Side-chain preferences of an antibody Fv modelled against a TonB C-terminal domain-containing protein

The target, from a TonB C-terminal domain-containing protein of a Flavobacteriales bacterium, has the sequence: MNKLIITLFLIVPLVGLSQSSEELKFDELFTQLDTMPTYVDGEEALLQFFNENSSMKFIKKKKYGSLVSINFIVSKEGKVYEPKVLVSTTKEKGEEVKRLILLTHWEPGIRKGKKVNVSHNLVVNVE

The starting antibody Fv has the sequence: VH: QVQLVQSGAEVKKPGASVKVSCKASGYRFTDYAMHWVRQAPGQGLEWIGKISIVDDLKHFNQKFEDRATLTVDRSTSTVYMELSSLRSEDTAVYYCAKNDYKKRTYWGQGTTVTVSS VL: DIQMTQSPSSLSASVGDRVTITCRTSGNDDDYFAWYQQKPGKAPKLLIYNADSLEDAVPSRFSGSGSGTDYTLTISSLQPEDFATYYCQHGDKYSWTFGGGTKVEIK

Backbone model:
């Protein structure tokens, strides 16, 4: 299930379904991407980046209480905006992941050959 | 593919400063820190310090903390190491180096700095 | 600060010998550990990274092992081009530390 919803003319990610007929205009979103946003060299490189730039330890395997889930916008320029912590066992872990994600630069999402702004979800494990 | 190209050899007098450059290519420059290492003639390898490119955070070997300066020019993908108040014992080959995400290390070609009267 | 003890500081060996070099570190299992070969006038050449991973184009007679505090570089059958100085390296997110080196000489 992919909940990535992109509106090329809006920087704000739109998730979910609107009920109002008139108010729903901005909920019309592209549901298909050619390419999702990616971090260069993938998840392992992102993990190293987090570990190099944080006093917290980021791990590959889930442990009890380690999970942090975060949503953010990857712009067509590859920059991160509006990070929101979705799941975290402590405020400190969530805030640290939020700080770190703002330092990252991504390959943007592609739709019909064009770079687009897209909402992206990431799950990481913090020891 | 990853390349670290350093500036040329330097000859300096005691008390002067030297600034060595390291131009990076073949990877996303801001994603990795740059380290500096030196080796005096007949001696082992000695870590000087590192700079995290993304936010200019620096860590130094305590020995060099008061004399070494690390800076970055992101527009040219270049890191600079400056060592001040040079002494004859600072005569060495100076290297820049970086790790990749697989913990593999890449080295520059080295810059010879000679400090003599 | 990380302490590193590399031993021996030098050794004499003949072509064909099995050579073993050790490093002890005060570091942690999750840290970087690597082995380098260095010939006079040249930059260090990576042999082994991540403790036991062989660098591309490095001959299979080189191997690394160990974890935690004790690490070993082994050359299974010494060749003429292997006479050099060898260094271990530990690294964490803050700093790097090198061993004192082991000079492998012809005898």
């Amino acid at each position: 299930m992919n909940k990535l919803i992109i509106t090329l003319f809006l920087i704000v990610p739109l998730v979910g379904l609107s009920q109002s007929s008139e108010e729903l205009k901005f909920d019309e979103l592209f549901t298909q991407l050619d390419t999702m946003p990616t971090y260069v060299d993938g998840e392992e490189a992102l993990l190293q980046f987090f570990n190099e730039n944080s006093s917290m330890k980021f791990i590959k395997k889930k442990k009890y209480g380690s999970l942090v889930s975060i949503n953010f916008i990857v712009s067509k320029e590859g920059k991160v905006y509006e990070p929101k912590v979705l799941v975290s066992t402590t405020k400190e872990k969530g805030e640290e992941v939020k700080r770190l994600i703002l330092l990252t630069h991504w390959e943007p999402g592609i739709r019909k050959g064009k770079k687009v702004n897209v909402s992206h979800n990431l799950v990481v494990n913090v020891e | 593919q990853v390349q670290l190209v350093q500036s040329g050899a330097e000859v300096k007098k005691p008390g002067a400063s030297v600034k060595v450059s390291c131009k990076a290519s073949g990877y996303r420059f801001t994603d990795y820190a740059m380290h500096w290492v030196r080796q005096a003639p007949g001696q082992g390898l000695e870590w000087i310090g590192k700079i995290s490119i993304v936010d200019d955070l620096k860590h130094f070997n305590q020995k060099f903390e008061d004399r070494a300066t690390l800076t970055v020019d992101r527009s040219t993908s270049t890191v600079y190491m400056e060592l001040s108040s040079l002494r004859s014992e600072d005569t060495a080959v100076y290297y820049c180096a970086k790790n990749d995400y697989k913990k593999r290390t890449y080295w520059g070609q080295g810059t010879t700095v000679t400090v003599s009267s | 600060d990380i302490q590193m003890t590399q031993s021996p500081s030098s050794l004499s060996a003949s072509v064909g010998d099995r050579v073993t070099i050790t490093c002890r570190t005060s570091g942690n299992d999750d840290d970087y550990f690597a082995w380098y070969q260095q010939k006079p006038g040249k930059a260090p050449k990576l042999l082994i990274y991540n403790a036991d991973s062989l660098e591309d184009a490095v001959p299979s007679r080189f191997s690394g092992s160990g974890s935690g505090t004790d690490y070993t570089l082994t050359i299974s059958s010494l060749q003429p081009e292997d006479f050099a100085t060898y260094y271990c390296q530990h690294g964490d997110k803050y700093s790097w530390t090198f061993g004192g080196g082991t000079k492998v000489e012809i005898k």

The site combines helical target residues, including E44, A45, Q48, F49 and L103, with loops bearing Y39 to D41, S54 to K57, and H105. Binder residues are marked heavy or light, and numbering is sequential along each chain. All structures are predicted, and each effect comes from a computed assessment of the interface, not from measurement. Each round makes an edit to the incumbent, the best design so far, and is judged against it.

(1) Light Y94F ranks lower than the starting design. The tyrosine, in CDR-L3, only grazes target S55, yet without its hydroxyl the complex cannot be modelled reliably. So faint a contact does not explain the result.

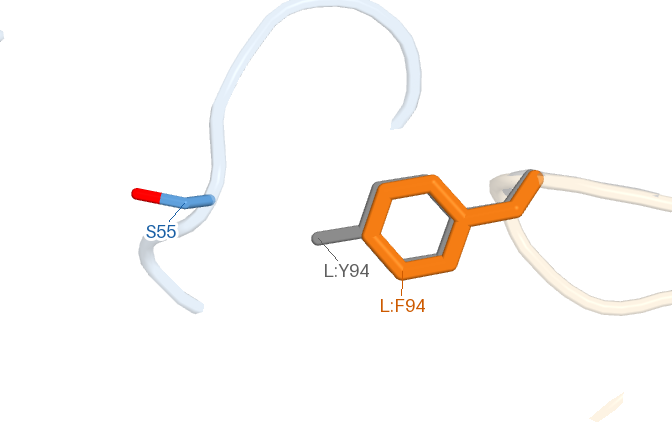
Light Y94F is laid onto the earlier pose beside target S55, with the old side chain in gray, the new one in orange and the target in blue. In every panel, a dashed line is a polar contact in that particular model; a bond that most other predictions lack is treated as absent in the text.

(2) Heavy V54P is disfavored by the calculation. This CDR-H2 valine rests against the hydrophobic target residues F49 and L103, whereas the proline variant has no dependable placement. Proline restricts the backbone and may distort the loop's fit to this patch.

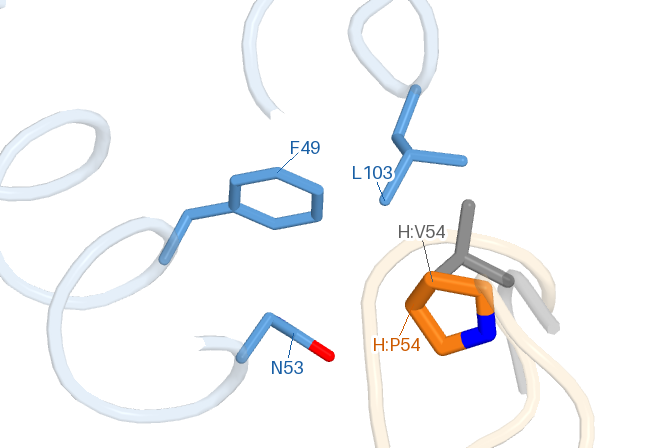
Heavy V54P is shown with target F49, N53 and L103.

(3) Heavy Y101D is predicted to impair binding. In CDR-H3, the tyrosine lies across target D41, E44 and A45, and its backbone hydrogen bonds to target Q48. The variant's arrangement is uncertain, but replacing a broad ring with a short acid plausibly sacrifices packing and repels the target's carboxylates.

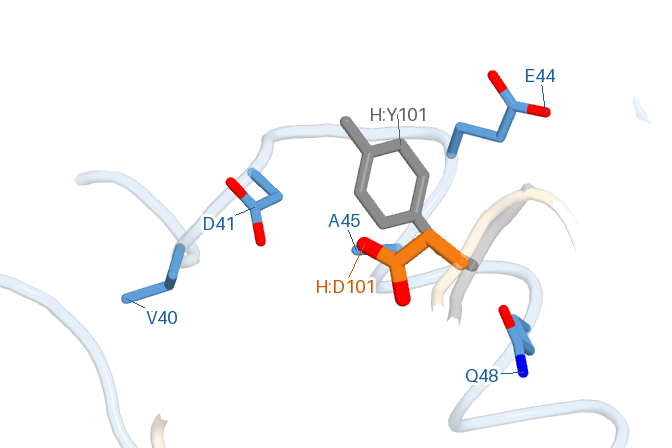
Heavy Y101D is laid onto the earlier pose with target V40, D41, E44, A45 and Q48.

(4) With heavy Y32I, the design ranks lower. The CDR-H1 tyrosine makes only glancing contact with target D41, A45, Q48 and E52, and isoleucine yields no trustworthy model of the complex. A branched hydrocarbon may suit this largely polar surface less well than a ring bearing a hydroxyl.

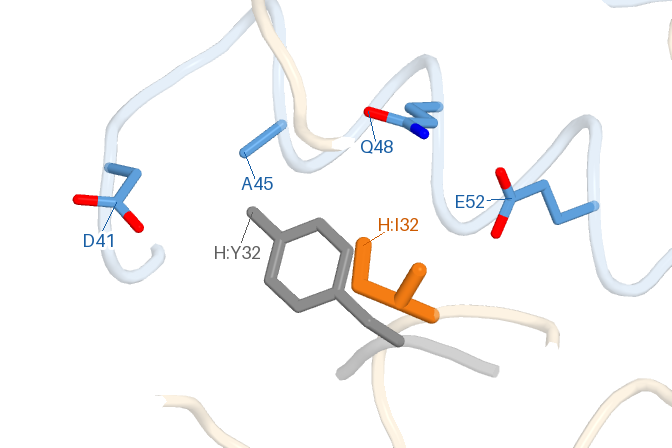
Heavy Y32I appears alongside target D41, A45, Q48 and E52.

(5) Heavy R28I is disfavored. The CDR-H1 arginine lies against target V40 and H105 and hydrogen bonds to the latter's backbone. The variant's contacts cannot be assigned with confidence, but isoleucine lacks both the reach and the side-chain donors that this interaction probably requires.

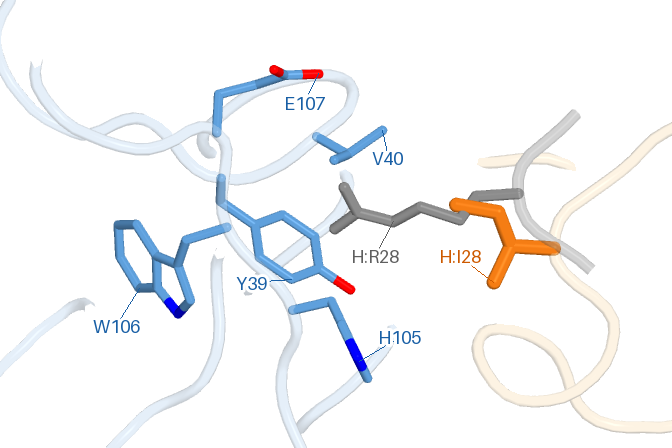
Heavy R28I is shown with target Y39, V40, H105, W106 and E107.

(6) Light Y32K is predicted to impair binding, so the starting design remains the incumbent. This CDR-L1 tyrosine has no persistent contact with the target, yet lysine leaves the binder's placement in doubt. The contacts offer no explanation.

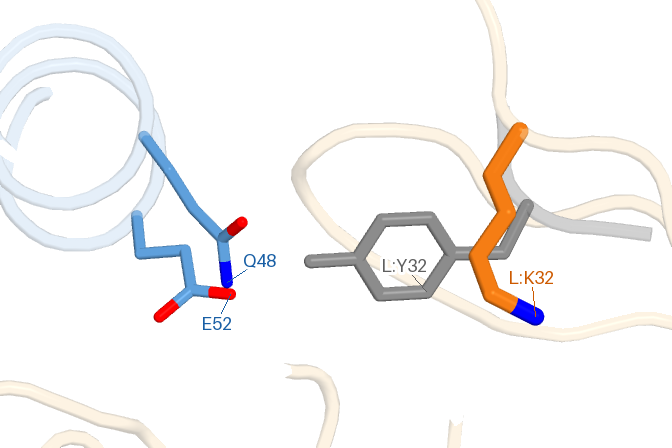
Light Y32K is drawn with target Q48 and E52.

(7) Heavy N99R ranks higher and is carried forward. The CDR-H3 asparagine merely brushes target Q48, whereas arginine forms a salt bridge with target E52. A longer, positively charged side chain probably helps by reaching this acidic part of the helix.

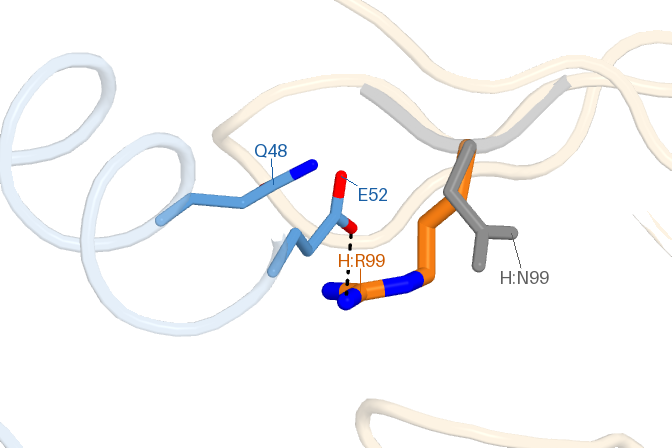
Heavy N99R appears with target Q48 and E52.

(8) Heavy V54M ranks lower than the new incumbent. Like valine, methionine sits against target F49 and L103. Elsewhere, heavy Y32 gains packing against target Q48, and heavy A33 gains packing and a backbone hydrogen bond with target E52, while the backbone of heavy D100 loses its bond to target Q48. Taken with the proline result, this suggests that the patch suits valine's compact, branched shape, and that hydrophobicity alone is insufficient.

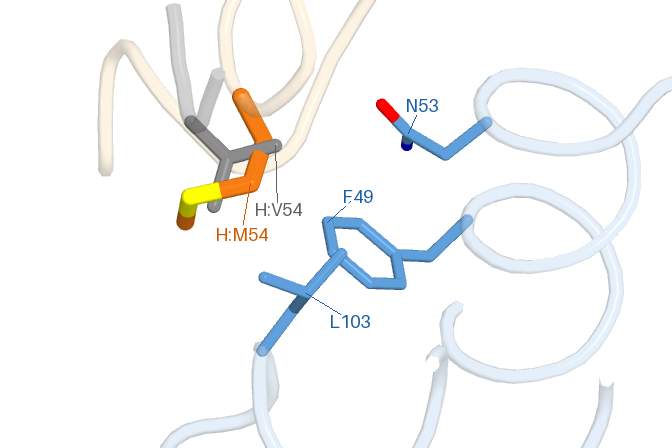
Heavy V54M is shown with target F49, N53 and L103.

(9) Light Y94D is strongly favored by the calculation and enters the incumbent. Marginal contact with target S54 and S55 gives way to equally marginal contact with target N51. Heavy Y32 and A33 gain the same contacts as in round 8, and heavy D100 again loses its backbone bond. Also lost are the salt bridge from heavy R99 to target E52 and the hydrogen bond from light K93 to the backbone of target M56. Because the same gains accompany a lower rank in round 8, they cannot alone explain so large an effect. The contrast with phenylalanine suggests that light position 94 prefers a polar group.

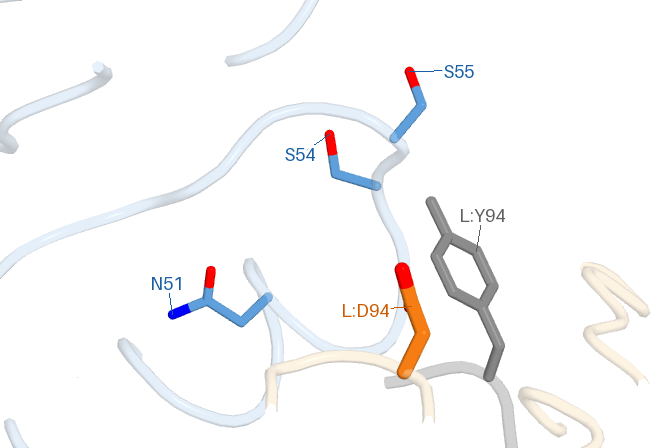
Light Y94D is drawn with target N51, S54 and S55.

(10) Heavy S52A is predicted to improve binding and is retained. The CDR-H2 serine hydrogen bonds to the backbone of target E52 and rests against target N53. Alanine keeps only the packing, and heavy V54 loses its own contact with target N53. The lost contacts do not account for the gain, although a methyl group may be cheaper to bury here than a hydroxyl, which must shed its water.

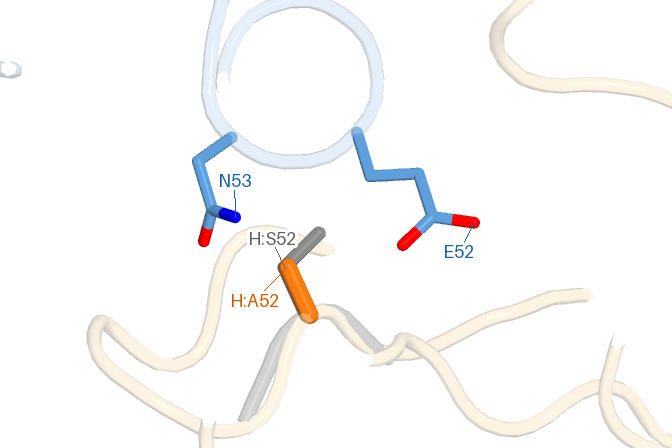
Heavy S52A appears beside target E52 and N53.

(11) Heavy T30A leaves the ranking essentially unchanged and is not adopted. Threonine and alanine both just skim target F49, which suggests that this CDR-H1 side chain contributes little to the interface.

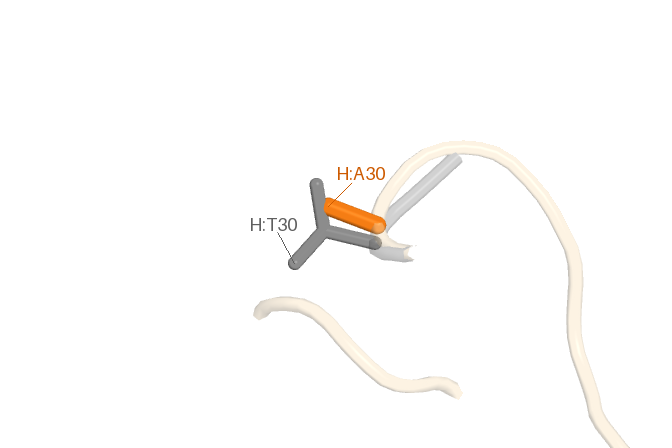
Heavy T30A is shown with no target residue close enough to be drawn.

(12) Light K93I ranks far lower. In the incumbent, this CDR-L3 lysine hydrogen bonds to the backbone of target N51, S54 and, once again, M56, while lying against target N51, M56 and K57. Isoleucine retains packing with target N51 and K57 but none of the bonds. The likely cause is loss of the ammonium group, which is well suited to backbone carbonyls exposed where a helix gives way to a loop.

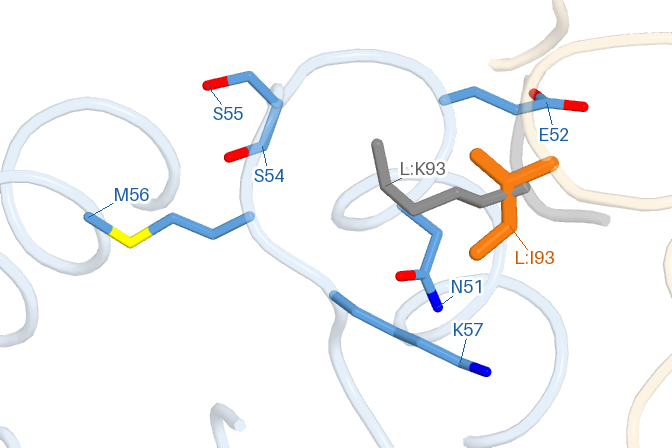
Light K93I is drawn with target N51, E52, S54, S55, M56 and K57.

(13) With light N28K, the design ranks about the same, and the incumbent stands. The CDR-L1 asparagine grazes target K57, while lysine makes no lasting contact. Elsewhere, heavy K103 comes near the like-charged target K60, without an evident net penalty.

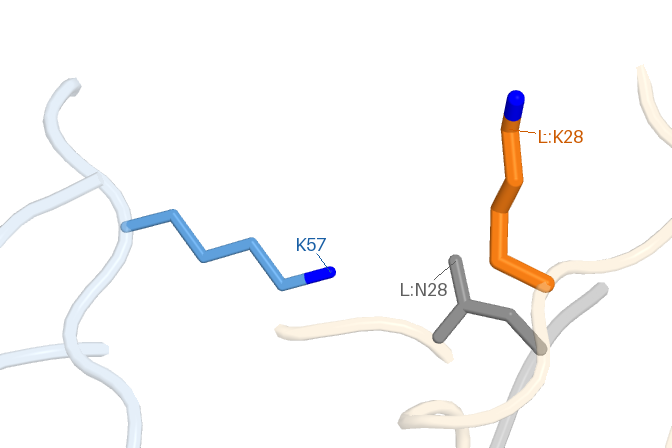
Light N28K appears with target K57.

(14) Heavy D100A is disfavored by the calculation. Either residue makes only slight contact with target Q48, so direct contacts leave the difference unexplained. The aspartate may instead support the shape or charge balance of CDR-H3.

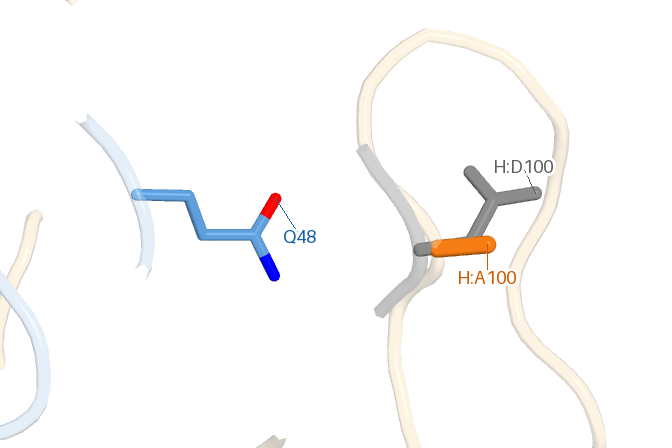
Heavy D100A is shown beside target Q48.

(15) Heavy D55S ranks higher and joins the incumbent. The CDR-H2 aspartate rests against target N53 and forms a salt bridge with target R99. Serine gives up the bridge, keeps the packing, and hydrogen bonds to target N53 through both backbone and side chain. Close pairing with this amide appears to be worth more here than the charge pair.

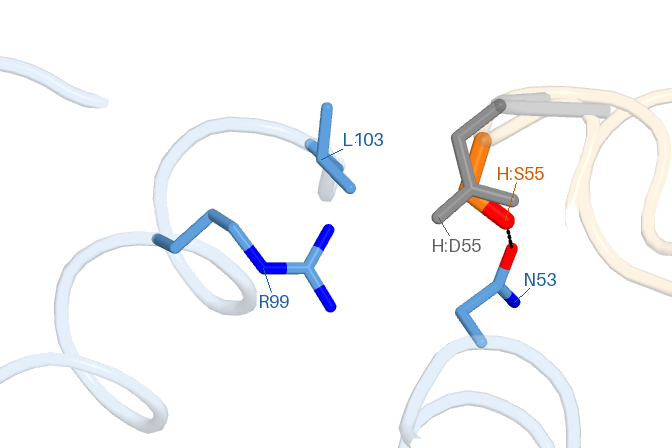
Heavy D55S is drawn with target N53, R99 and L103.

The best design overall carries heavy S52A/D55S/N99R and light Y94D. It ranks far higher than the start, and its interface is predicted with confidence. Its sequence is: VH: QVQLVQSGAEVKKPGASVKVSCKASGYRFTDYAMHWVRQAPGQGLEWIGKIAIVSDLKHFNQKFEDRATLTVDRSTSTVYMELSSLRSEDTAVYYCAKRDYKKRTYWGQGTTVTVSS VL: DIQMTQSPSSLSASVGDRVTITCRTSGNDDDYFAWYQQKPGKAPKLLIYNADSLEDAVPSRFSGSGSGTDYTLTISSLQPEDFATYYCQHGDKDSWTFGGGTKVEIK

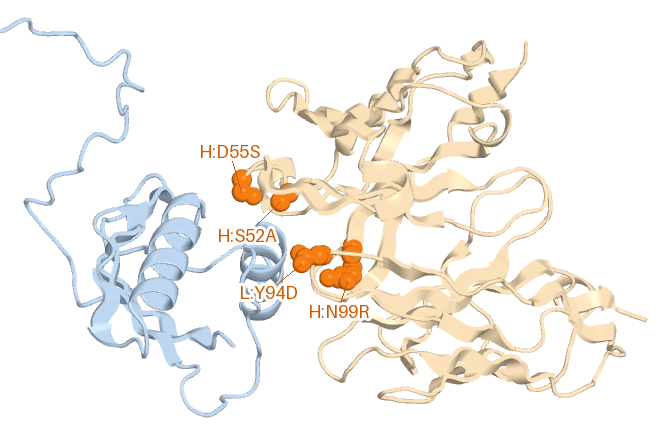
The final complex is shown with the target in pale blue, the binder in pale orange and the side chains that differ from the start as orange spheres.

Against this target, the predictions favor a binder that follows the helical stretch from E44 to N53 and holds the neighboring loops. Light K93 supplies a long hydrogen-bond donor for the backbone of target N51 and S54, as heavy R28 does for target H105. Heavy Y101 provides an aromatic surface over target D41, E44 and A45, and heavy V54 a compact hydrophobic group for target F49 and L103. In the final model, heavy Y32 hydrogen bonds to target D41 and lies against target Q48. Heavy D31 with target Y39, and light D30 with target K57, add polar pairings that no round tests.

Near target N53, the calculation prefers small side chains: alanine at heavy 52 and serine at heavy 55. It also prefers aspartate at light 94 and heavy 100, for reasons the contacts leave open, and arginine at heavy 99, although that residue ends with a backbone bond to target Q48 and no salt bridge. The predictions argue against replacing the long donors or heavy Y32 with isoleucine, placing an acid at heavy 101, using proline or methionine at heavy 54, and introducing lysine at light 32 or phenylalanine at light 94.